User: The surface this antibody Fv covers is a mostly helical face, with adjoining loops, of a hemerythrin domain-containing protein from a Deltaproteobacteria bacterium.

The target sequence is: MRPRLLPTPAAAPSPLQALLDCHERIRRFCGGMLLLCEQPDPDDPRVVNTAERVARYLRVGLALHAQDEDESVTPRLLALALPDELLAALATQQDEHVTIEALRCEVVLGLERVVSHHTALPVVSMGHLTPLLLSHIDAEERLIFPHIPRLPQDEQQAILRELLARRQSP

The starting heavy and light chains are: VH: EVQLQQSGAELVKPGASVKLSCKASGYTFNSQIMYWVKQRPGQGPEWIGEINAGTGETKFNEKFKSKATLTVDKSSSTAYIQLSSLTSEDSAVYYCSSQDLLLYVLGGPDYWGQGTTLTVSS VL: DVVMTQTPKFLLVSAGDRVTITCKASQSISEDVAWYQQKPGQSPKLLIYYAYLRATGVPDRFTGSGYGTDFTFTISAVQAEDLAVYFCQQWYSSPLTFGGGTKLEIK

The two are predicted to dock like this:
């Protein structure tokens, strides 16, 4: 399956659509981790190349997305009077971000060792990270993201500007 | 180790057809998406289309759909493009490139052939 | 079709200079931009994918950035070996389309 080479609807420039685009990229790289778990031969050049690209995404792209949520979205949602359900979802998100960060670091280190030393792939930690990431972004889309369009328009545009700024400056 | 070796330069007359080849080595051919790209001098490349080497399924840039036919021969690990009804506008360098489906999350073709120069001259 | 408008078309610089090349997409393409280097007489080489991720073996002086419609490729300190044509490609939607290219020369 090659969904990235097929047309997908363009729907920018809203902060909600930008965050959803990030989630689709997370899903694609989770697919990459699943493929690595299924064919974990560290001597196969294709596996090593995939491992390096997954590690780079986890190190850079996933970290940027976590910042989008933690630094731009959550503080603005918390500044509103919130339903108890949203507060609980934001607390769960924060707890899961801690766990995801720990697993992200473990997987990155393991994949970097595959690249540099052709060691065994970190299939256990990838096997933990992947389902957690997938359930995490599903929950955000159901429980948190629907509240983003309820923010004042200037706050929504500030989120988008901050997201773009993180990606424009090395 | 991974190599895409393309066939040699072609000089053909307008109205003819030509078939260009791209032989793959150093990886599993059946797991590849093979791309074809046209590049005229001083211009950016144009994507012609792609073929899934394992299934034979194709997708085309509409501009090239009636011009190009893409095929593969799995037994020789070779992809082909046939260009028909040639005109001087078809004179270009033609590249094959590939991306392994196992690596599909990496984005964009990873490997490129050396290119084949096609000259259509009366 | 997504039109990729690449600027500038030509750069003449000295070794050590900072080079910046831009591509503007005619519609949002999220982060689905690649940057290629094509040295004289060679096939294209992938340098950057997903707007900001370096391909295997690509030196740190090559960086990319952007989201949506505006994308930037930077060489932080140009070396003589960087003489090439550089171009962007979107691969967000069919047909896949490329920028017109930027020819980089070193004086």
């Amino acid at each position: 399956m090659r969904p990235r080479l097929l047309p997908t609807p363009a729907a920018a420039p809203s902060p909600l659509q930008a965050l959803l685009d990030c989630h689709e990229r997370i899903r694609r790289f989770c697919g990459g981790m699943l493929l690595l778990c299924e064919q974990p031969d560290p001597d196969d050049p294709r596996v090593v190349n995939t491992a390096e690209r997954v590690a780079r995404y986890l190190r850079v792209g996933l970290a940027l997305h976590a910042q989008d949520e933690d630094e731009s979205v959550t503080p603005r949602l918390l500044a509103l009077a919130l339903p108890d359900e949203l507060l609980a979802a934001l607390a769960t998100q924060q707890d899961e971000h801690v766990t995801i960060e720990a697993l992200r670091c473990e997987v990155v280190l393991g994949l970097e060792r595959v690249v540099s030393h052709h060691t065994a792939l970190p299939v256990v930690s990838m096997g933990h990270l992947t389902p957690l990431l997938l359930s995490h972004i599903d929950a955000e889309e159901r429980l948190i993201f629907p509240h983003i369009p309820r923010l004042p328009q200037d706050e929504q545009q500030a989120i988008l500007r901050e997201l773009l700024a993180r990606r424009q400056s090395p | 180790e991974v190599q895409l070796q393309q066939s040699g330069a072609e000089l053909v007359k307008p109205g003819a057809s030509v078939k260009l080849s791209c032989k793959a080595s150093g990886y599993t051919f059946n797991s590849q998406i093979m791309y074809w790209v046209k590049q005229r001098p001083g211009q950016g490349p144009e994507w012609i289309g792609e073929i899934n080497a394992g299934t034979g399924e194709t997708k085309f840039n509409e501009k090239f759909k009636s011009k190009a036919t893409l095929t593969v021969d799995k037994s020789s690990s070779t992809a082909y493009i046939q260009l028909s009804s040639l005109t001087s506008e078809d004179s270009a360098v033609y590249y094959c490139s590939s991306q392994d489906l196992l690596l599909y999350v990496l984005g964009g073709p990873d490997y490129w052939g050396q290119g084949t120069t096609l000259t259509v001259s009366s | 079709d997504v039109v990729m408008t690449q600027t500038p078309k030509f750069l003449l610089v000295s070794a050590g200079d900072r080079v910046t090349i831009t591509c503007k997409a005619s519609q949002s393409i999220s982060e689905d931009v690649a940057w290629y280097q094509q040295k004289p007489g060679q096939s294209p080489k992938l340098l950057i994918y997903y707007a900001y991720l370096r391909a295997t073996g690509v030196p740190d002086r090559f960086t990319g950035s952007g989201y949506g419609t505006d994308f930037t490729f930077t060489i932080s300190a140009v070396q003589a070996e960087d003489l090439a044509v550089y171009f962007c490609q979107q691969w967000y939607s069919s047909p896949l389309t490329f920028g017109g290219g930027t020819k980089l020369e070193i004086k």

Reply: None of these binders has been made or tested; structures and outcomes alike are computed. Numbering runs sequentially along each chain, and residues not marked heavy or light are the target's. Each mutant is compared with the parent, the best design so far.

User: Heavy V105 sits in CDR-H3, with no assignable contacts because the starting pose is uncertain. Is heavy V105E predicted to bind worse?

Reply: No, better, and it becomes the parent. The glutamate rests against R2, and its negative charge plausibly suits the arginines nearby.

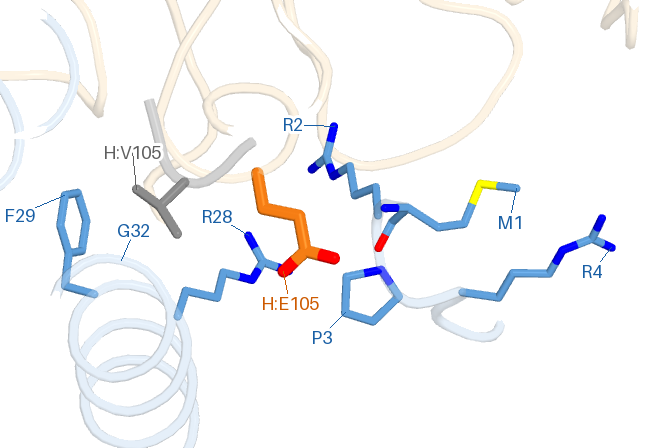
Heavy V105E near target R2 and R28, with the old side chain gray, the new one orange and target residues blue. The close-ups each come from a single predicted structure, whose polar contacts are dashed; a bond that most other predictions lack is treated as absent in the text.

User: In CDR-L1, light S30 touches D21 and hydrogen-bonds to R25; in CDR-L2, light A55 grazes R56. Is light S30D/A55D beneficial, detrimental or neutral?

Reply: Strongly detrimental in the prediction, with no reliable pose. An aspartate beside D21 may be repelled, though either mutation could be responsible.

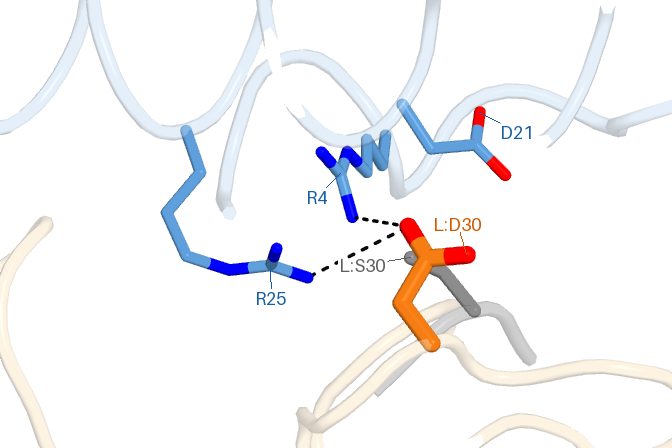
Light S30D with target R4, D21 and R25.

User: Light L53, in CDR-L2, lies against Y57 and V60. Does light L53F make a better or a worse binder?

Reply: Neither; predicted binding stays comparable, so the parent stands. The ring adds R56, and heavy E105 pairs with R28. These gains may be offset as light Y52 leaves V60 and G61 and heavy G108 loses its backbone bond to R53.

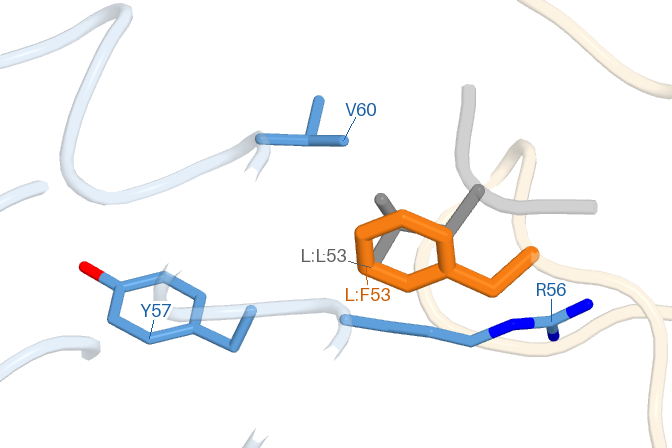
Light L53F with target R56, Y57 and V60.

User: Heavy S31 in CDR-H1 brushes R46, heavy E105 meets R2, and heavy L106 contacts R28 and F29 while its backbone bonds to R53. With heavy S31A/E105S/L106I, would binding be poorer?

Reply: Yes, it is predicted to be poorer. The alanine contacts R46, the serine only skims R28, and the isoleucine keeps R28 and F29. Heavy 106 and G108 both lose backbone bonds to R53, which may matter alongside the lost negative charge.

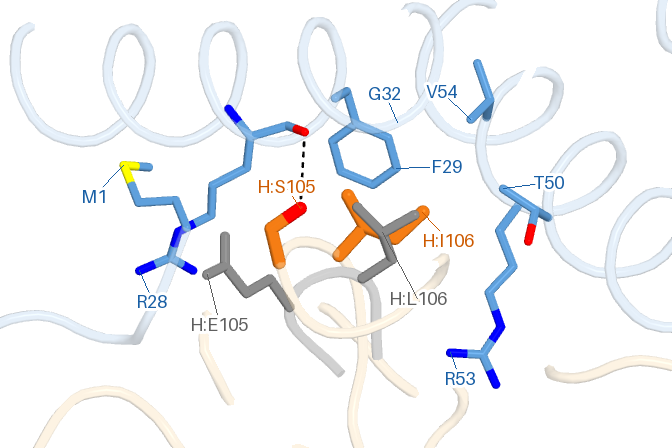
Heavy L106I/E105S with target R28, F29 and R53.

User: Light S30G removes the side chain beside D21 and R25. Is that affinity-enhancing, affinity-reducing or affinity-neutral?

Reply: Affinity-reducing, as modelled. Glycine hardly reaches D21 and loses the bond to R25, while light Y52 leaves P170. The serine's small hydroxyl appears useful between these charges.

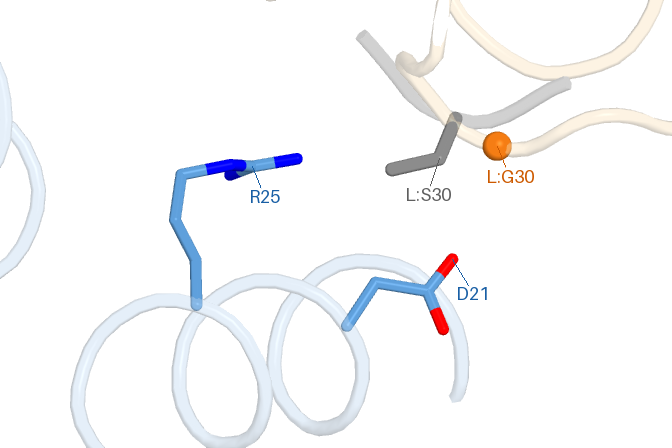
Light S30G with target D21 and R25.

User: Light Y52 spans V60, G61, L64, R167 and P170, and light L53 covers Y57 and V60. Will the target be bound less tightly after light Y52E/L53T?

Reply: Yes, far less tightly by prediction, and the pose becomes uncertain. Smaller, polar side chains probably cover this largely hydrophobic patch poorly.

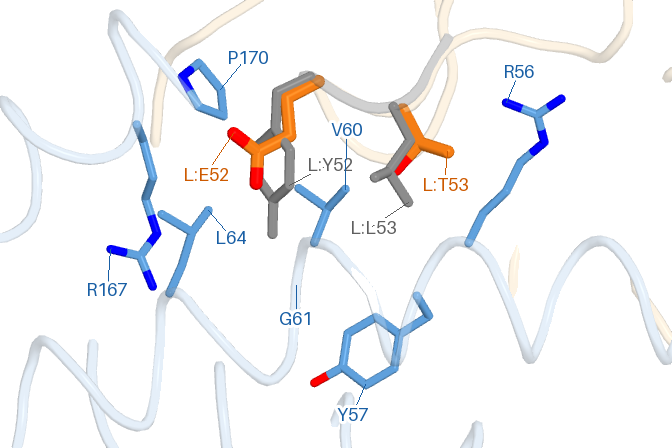
Light Y52E/L53T laid onto the parent's pose, with target Y57, V60, L64 and R167.

User: Heavy D100, in CDR-H3, rests on R46, and light A55 is just within reach of R56. Is heavy D100H with light A55S worse than the parent?

Reply: Yes, it is computed to be worse, with no dependable pose. Removing an acid beside an arginine is a plausible cost, but the two mutations are not separated.

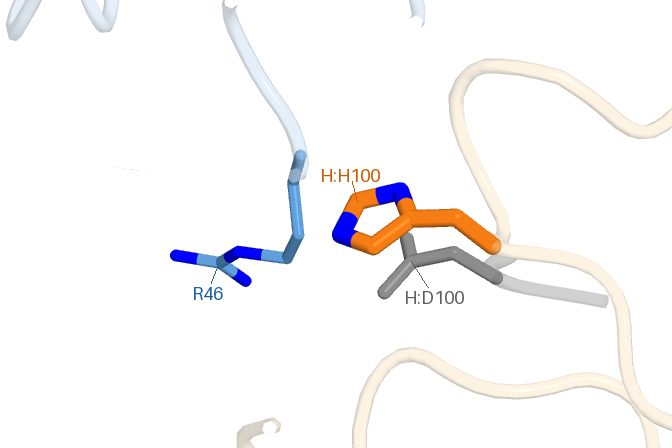
Heavy D100H with target R46.

User: Light E31 forms salt bridges with R25 and R167, light S30 bonds to R25, and light Y52 covers the L64 patch. Which label fits light S30R/E31T/Y52W?

Reply: Detrimental, according to the prediction, with no settled pose. Adding positive charge and removing negative charge near R25 may be unfavorable, and tryptophan may crowd the patch.

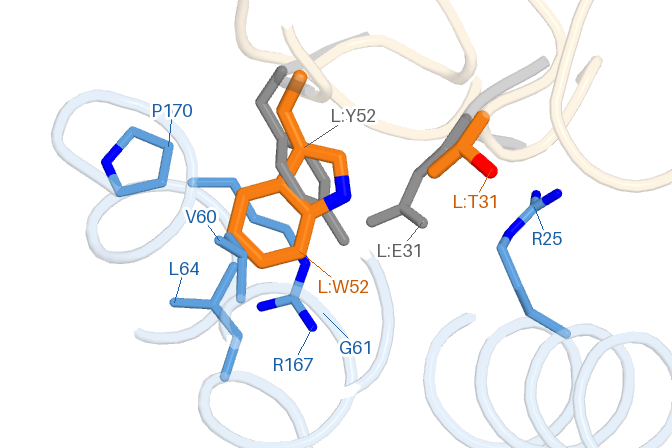
Light Y52W/E31T laid onto the parent's pose, with target R25, L64 and R167.

User: Heavy P109, in CDR-H3, has no steady target contact, while light E31 holds those salt bridges. Does heavy P109I with light E31F improve or weaken the binder?

Reply: It gives a far better predicted binder and the new parent. The pose shifts, and the phenylalanine lies on A18, D21, C22 and L163. Heavy E105 pairs with R28 and the light framework reaches L164 and P170, although some contacts go, including the backbone bond from heavy L106 to R53. Burying the ring may outweigh exposed salt bridges. The isoleucine makes no steady contact but could reshape its loop, so neither mutation earns sole credit.

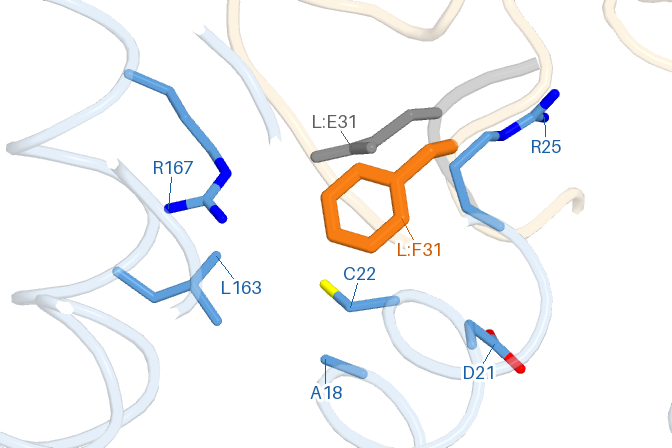
Light E31F with target A18, D21, C22 and L163.

User: Heavy L106 sits against R28 and F29, and light F31 occupies the patch around C22. Would heavy L106E with light F31R bind more poorly?

Reply: Yes, much more poorly in the model, which finds no convincing pose. Both mutations put charge where a hydrophobic side chain was packed, probably making burial costly.

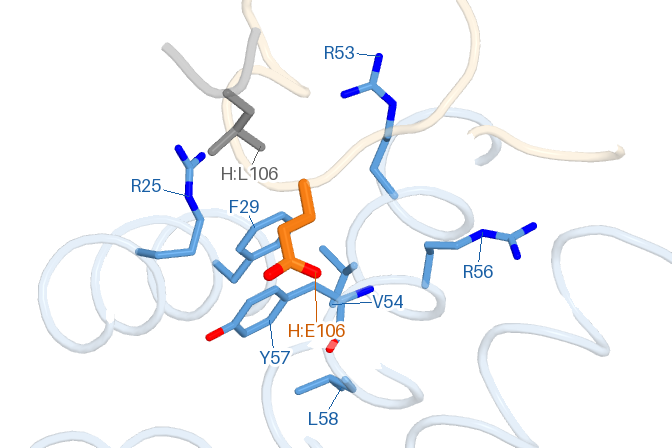
Heavy L106E laid onto the parent's pose, with target R25, F29 and R53.

User: Heavy T28, in CDR-H1, only just meets D44. How would you categorise heavy T28Y?

Reply: Sharply affinity-reducing, as predicted. The tyrosine lies against R46, and light Y50 gains a hydrogen bond to R25. These contacts do not explain the drop.

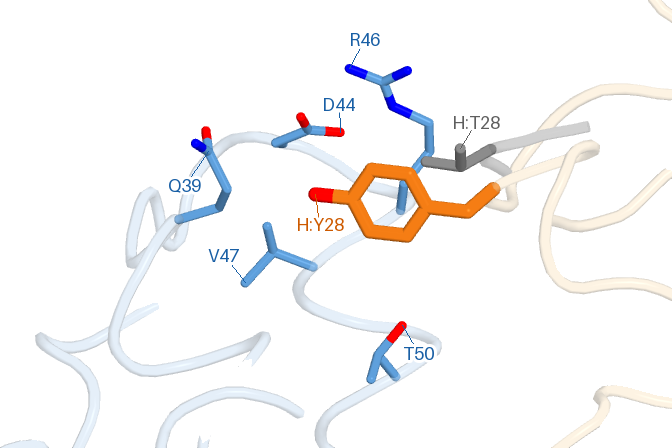
Heavy T28Y with the parent laid onto the new pose, showing target D44 and R46.

User: Light Q27 in CDR-L1 and light S93 in CDR-L3 make no lasting contact. Does light Q27W/S93D loosen binding?

Reply: Yes, looser binding is expected. The tryptophan settles on P7 and the aspartate grazes it. Why the mutant fares worse is unclear from these contacts.

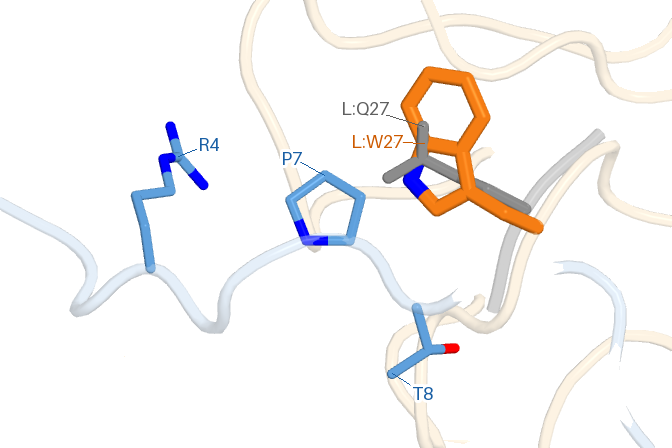
Light Q27W with target R4, P7 and T8.

User: Light D32, in CDR-L1, forms a salt bridge with R25, and light Y52 now contacts L64 and R167. Is light D32W/Y52H worse at binding?

Reply: Yes, far worse by prediction, with no trustworthy pose. It removes an arginine's charge partner and shrinks the ring against L64, and either could contribute.

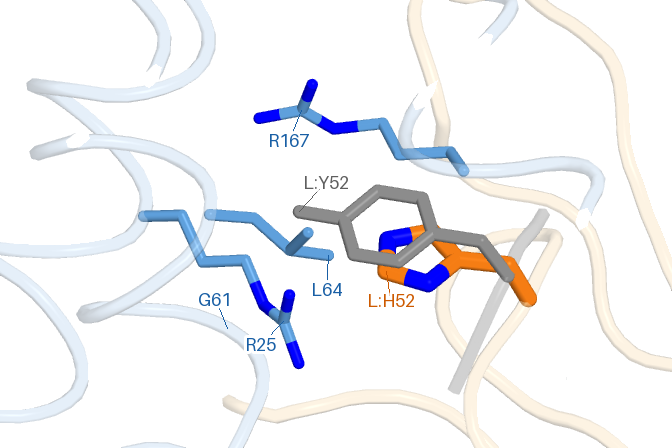
Light Y52H with target R25, L64 and R167.

User: Heavy L103, in CDR-H3, leans on R53, light L53 touches V60, and light A55 skims R56. What label does heavy L103S with light L53F/A55Q get?

Reply: Beneficial in the prediction, so it becomes the parent. The serine lightly touches N49, T50 and R53, the phenylalanine covers R56, Y57, V60 and G61, and the glutamine hydrogen-bonds to R53. R46 gains a hydrogen bond from heavy S31 and a salt bridge from heavy D100, though heavy E105 loses its bridge to R28. Better polar pairing around R46 and R53 may help. Light L53F alone was neutral in an earlier parent, so the credit stays with the combination.

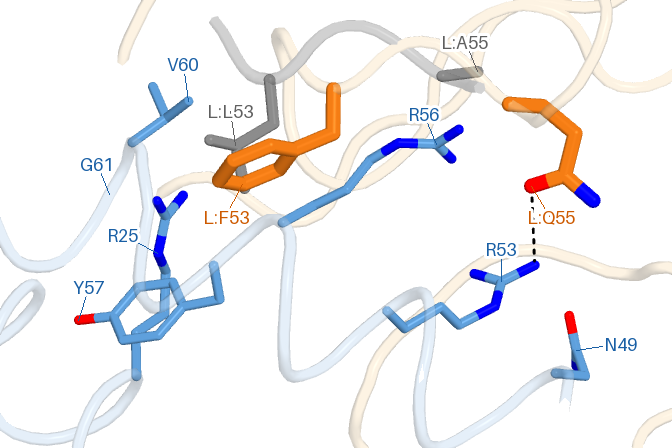
Light L53F/A55Q with target R53, R56, Y57 and V60.

User: Heavy S31 now bonds to R46, and light W91, in CDR-L3, scarcely touches R28. Is heavy S31H with light W91D a better or a worse binder?

Reply: A much worse one, as computed. The aspartate forms a salt bridge with R2, but the histidine leaves R46 and only brushes Q39. Heavy T28 also loses R46, and light F31 loses C22 and R25. The tryptophan may support the surrounding loops despite touching little of the target.

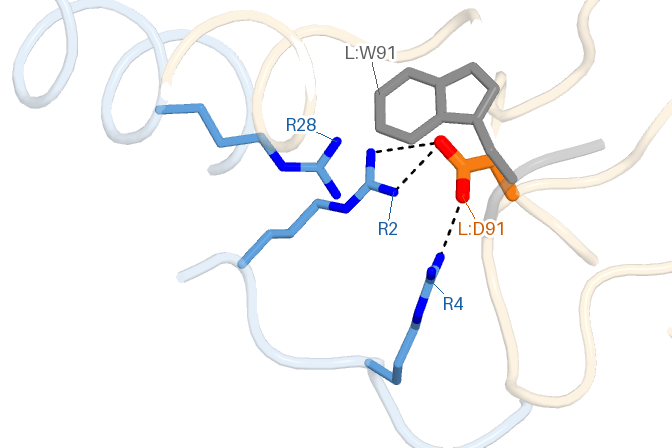
Light W91D with target R2, R4 and R28.

User: Light S94, in CDR-L3, has no stable contact. Suppose light S94Y were present: would binding suffer?

Reply: No, it is predicted to be about as good, and the parent stays. The tyrosine reaches P3 and L5, while light Y50 loses a hydrogen bond to R28. Contact with this probably flexible tail may be worth little.

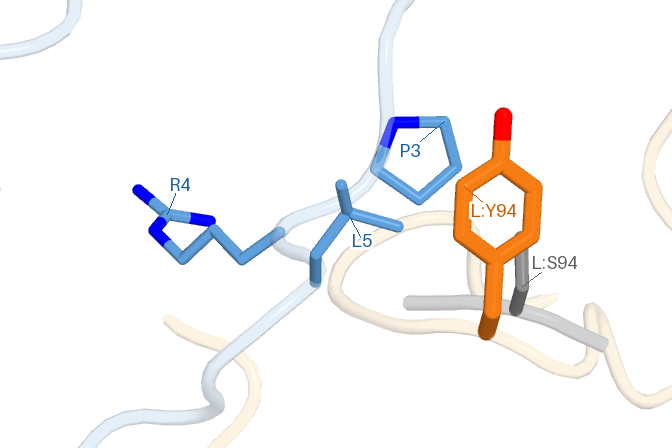
Light S94Y with target P3, R4 and L5.

User: Light Y92 grazes R4, L6, P7 and T8, light W91 grazes R28, and heavy S31 bonds to R46. How does heavy S31H with light W91D/Y92S affect affinity?

Reply: Predicted affinity falls steeply. Neither new light residue holds a contact. The histidine bonds to R46, but heavy D100 loses its salt bridge there and heavy L106 leaves R28. Both mutants carrying heavy S31H and light W91D fare badly, without showing which mutation matters more.

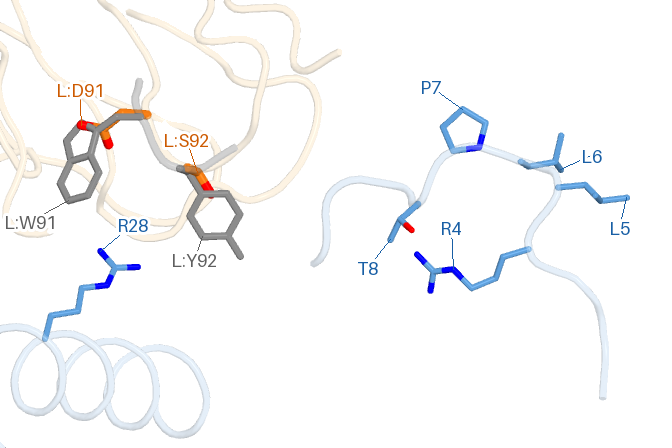
Light Y92S/W91D with target R4, L6, P7 and R28.

User: Which design is best overall?

Reply: The one carrying heavy L103S/V105E/P109I and light E31F/L53F/A55Q. It has a confidently modelled interface and is predicted to bind far better than the start.

Its sequence is: VH: EVQLQQSGAELVKPGASVKLSCKASGYTFNSQIMYWVKQRPGQGPEWIGEINAGTGETKFNEKFKSKATLTVDKSSSTAYIQLSSLTSEDSAVYYCSSQDLLSYELGGIDYWGQGTTLTVSS VL: DVVMTQTPKFLLVSAGDRVTITCKASQSISFDVAWYQQKPGQSPKLLIYYAYFRQTGVPDRFTGSGYGTDFTFTISAVQAEDLAVYFCQQWYSSPLTFGGGTKLEIK

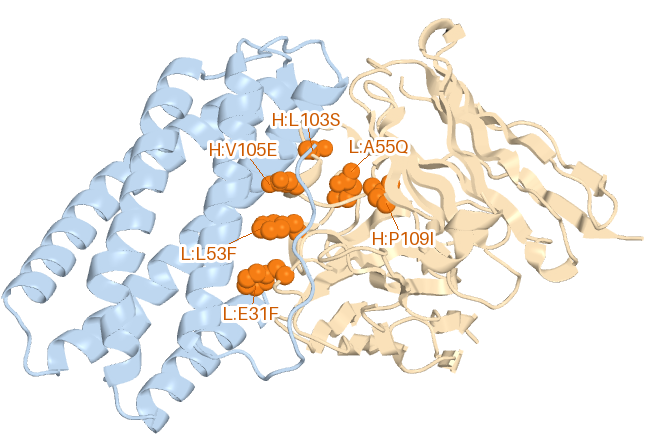
The whole final complex, with the target pale blue, the binder pale orange and side chains that differ from the start as orange spheres.

User: What does this target want from a binder?

Reply: The predictions favor acidic and polar partners for its arginines: heavy D100 and S31 at R46, heavy D110 and light Q55 at R53, and light D32 and heavy E105 near R28. A small hydroxyl suits light 30, beside D21.

They also favor hydrophobic coverage along the helices: light F31 at C22, light Y52 at L64 and R167, leucine or phenylalanine at light 53 over V60, heavy L106 and light Y50 at F29, and heavy L102 at L35 and V47.

They disfavor bulk at heavy 28 and glycine at light 30. On evidence from combined mutations only, they also discourage charge at heavy 106 or light 30, arginine at light 31, and replacing light Y52 or W91. Extra aromatic contact with the target's N-terminal tail brings no predicted gain.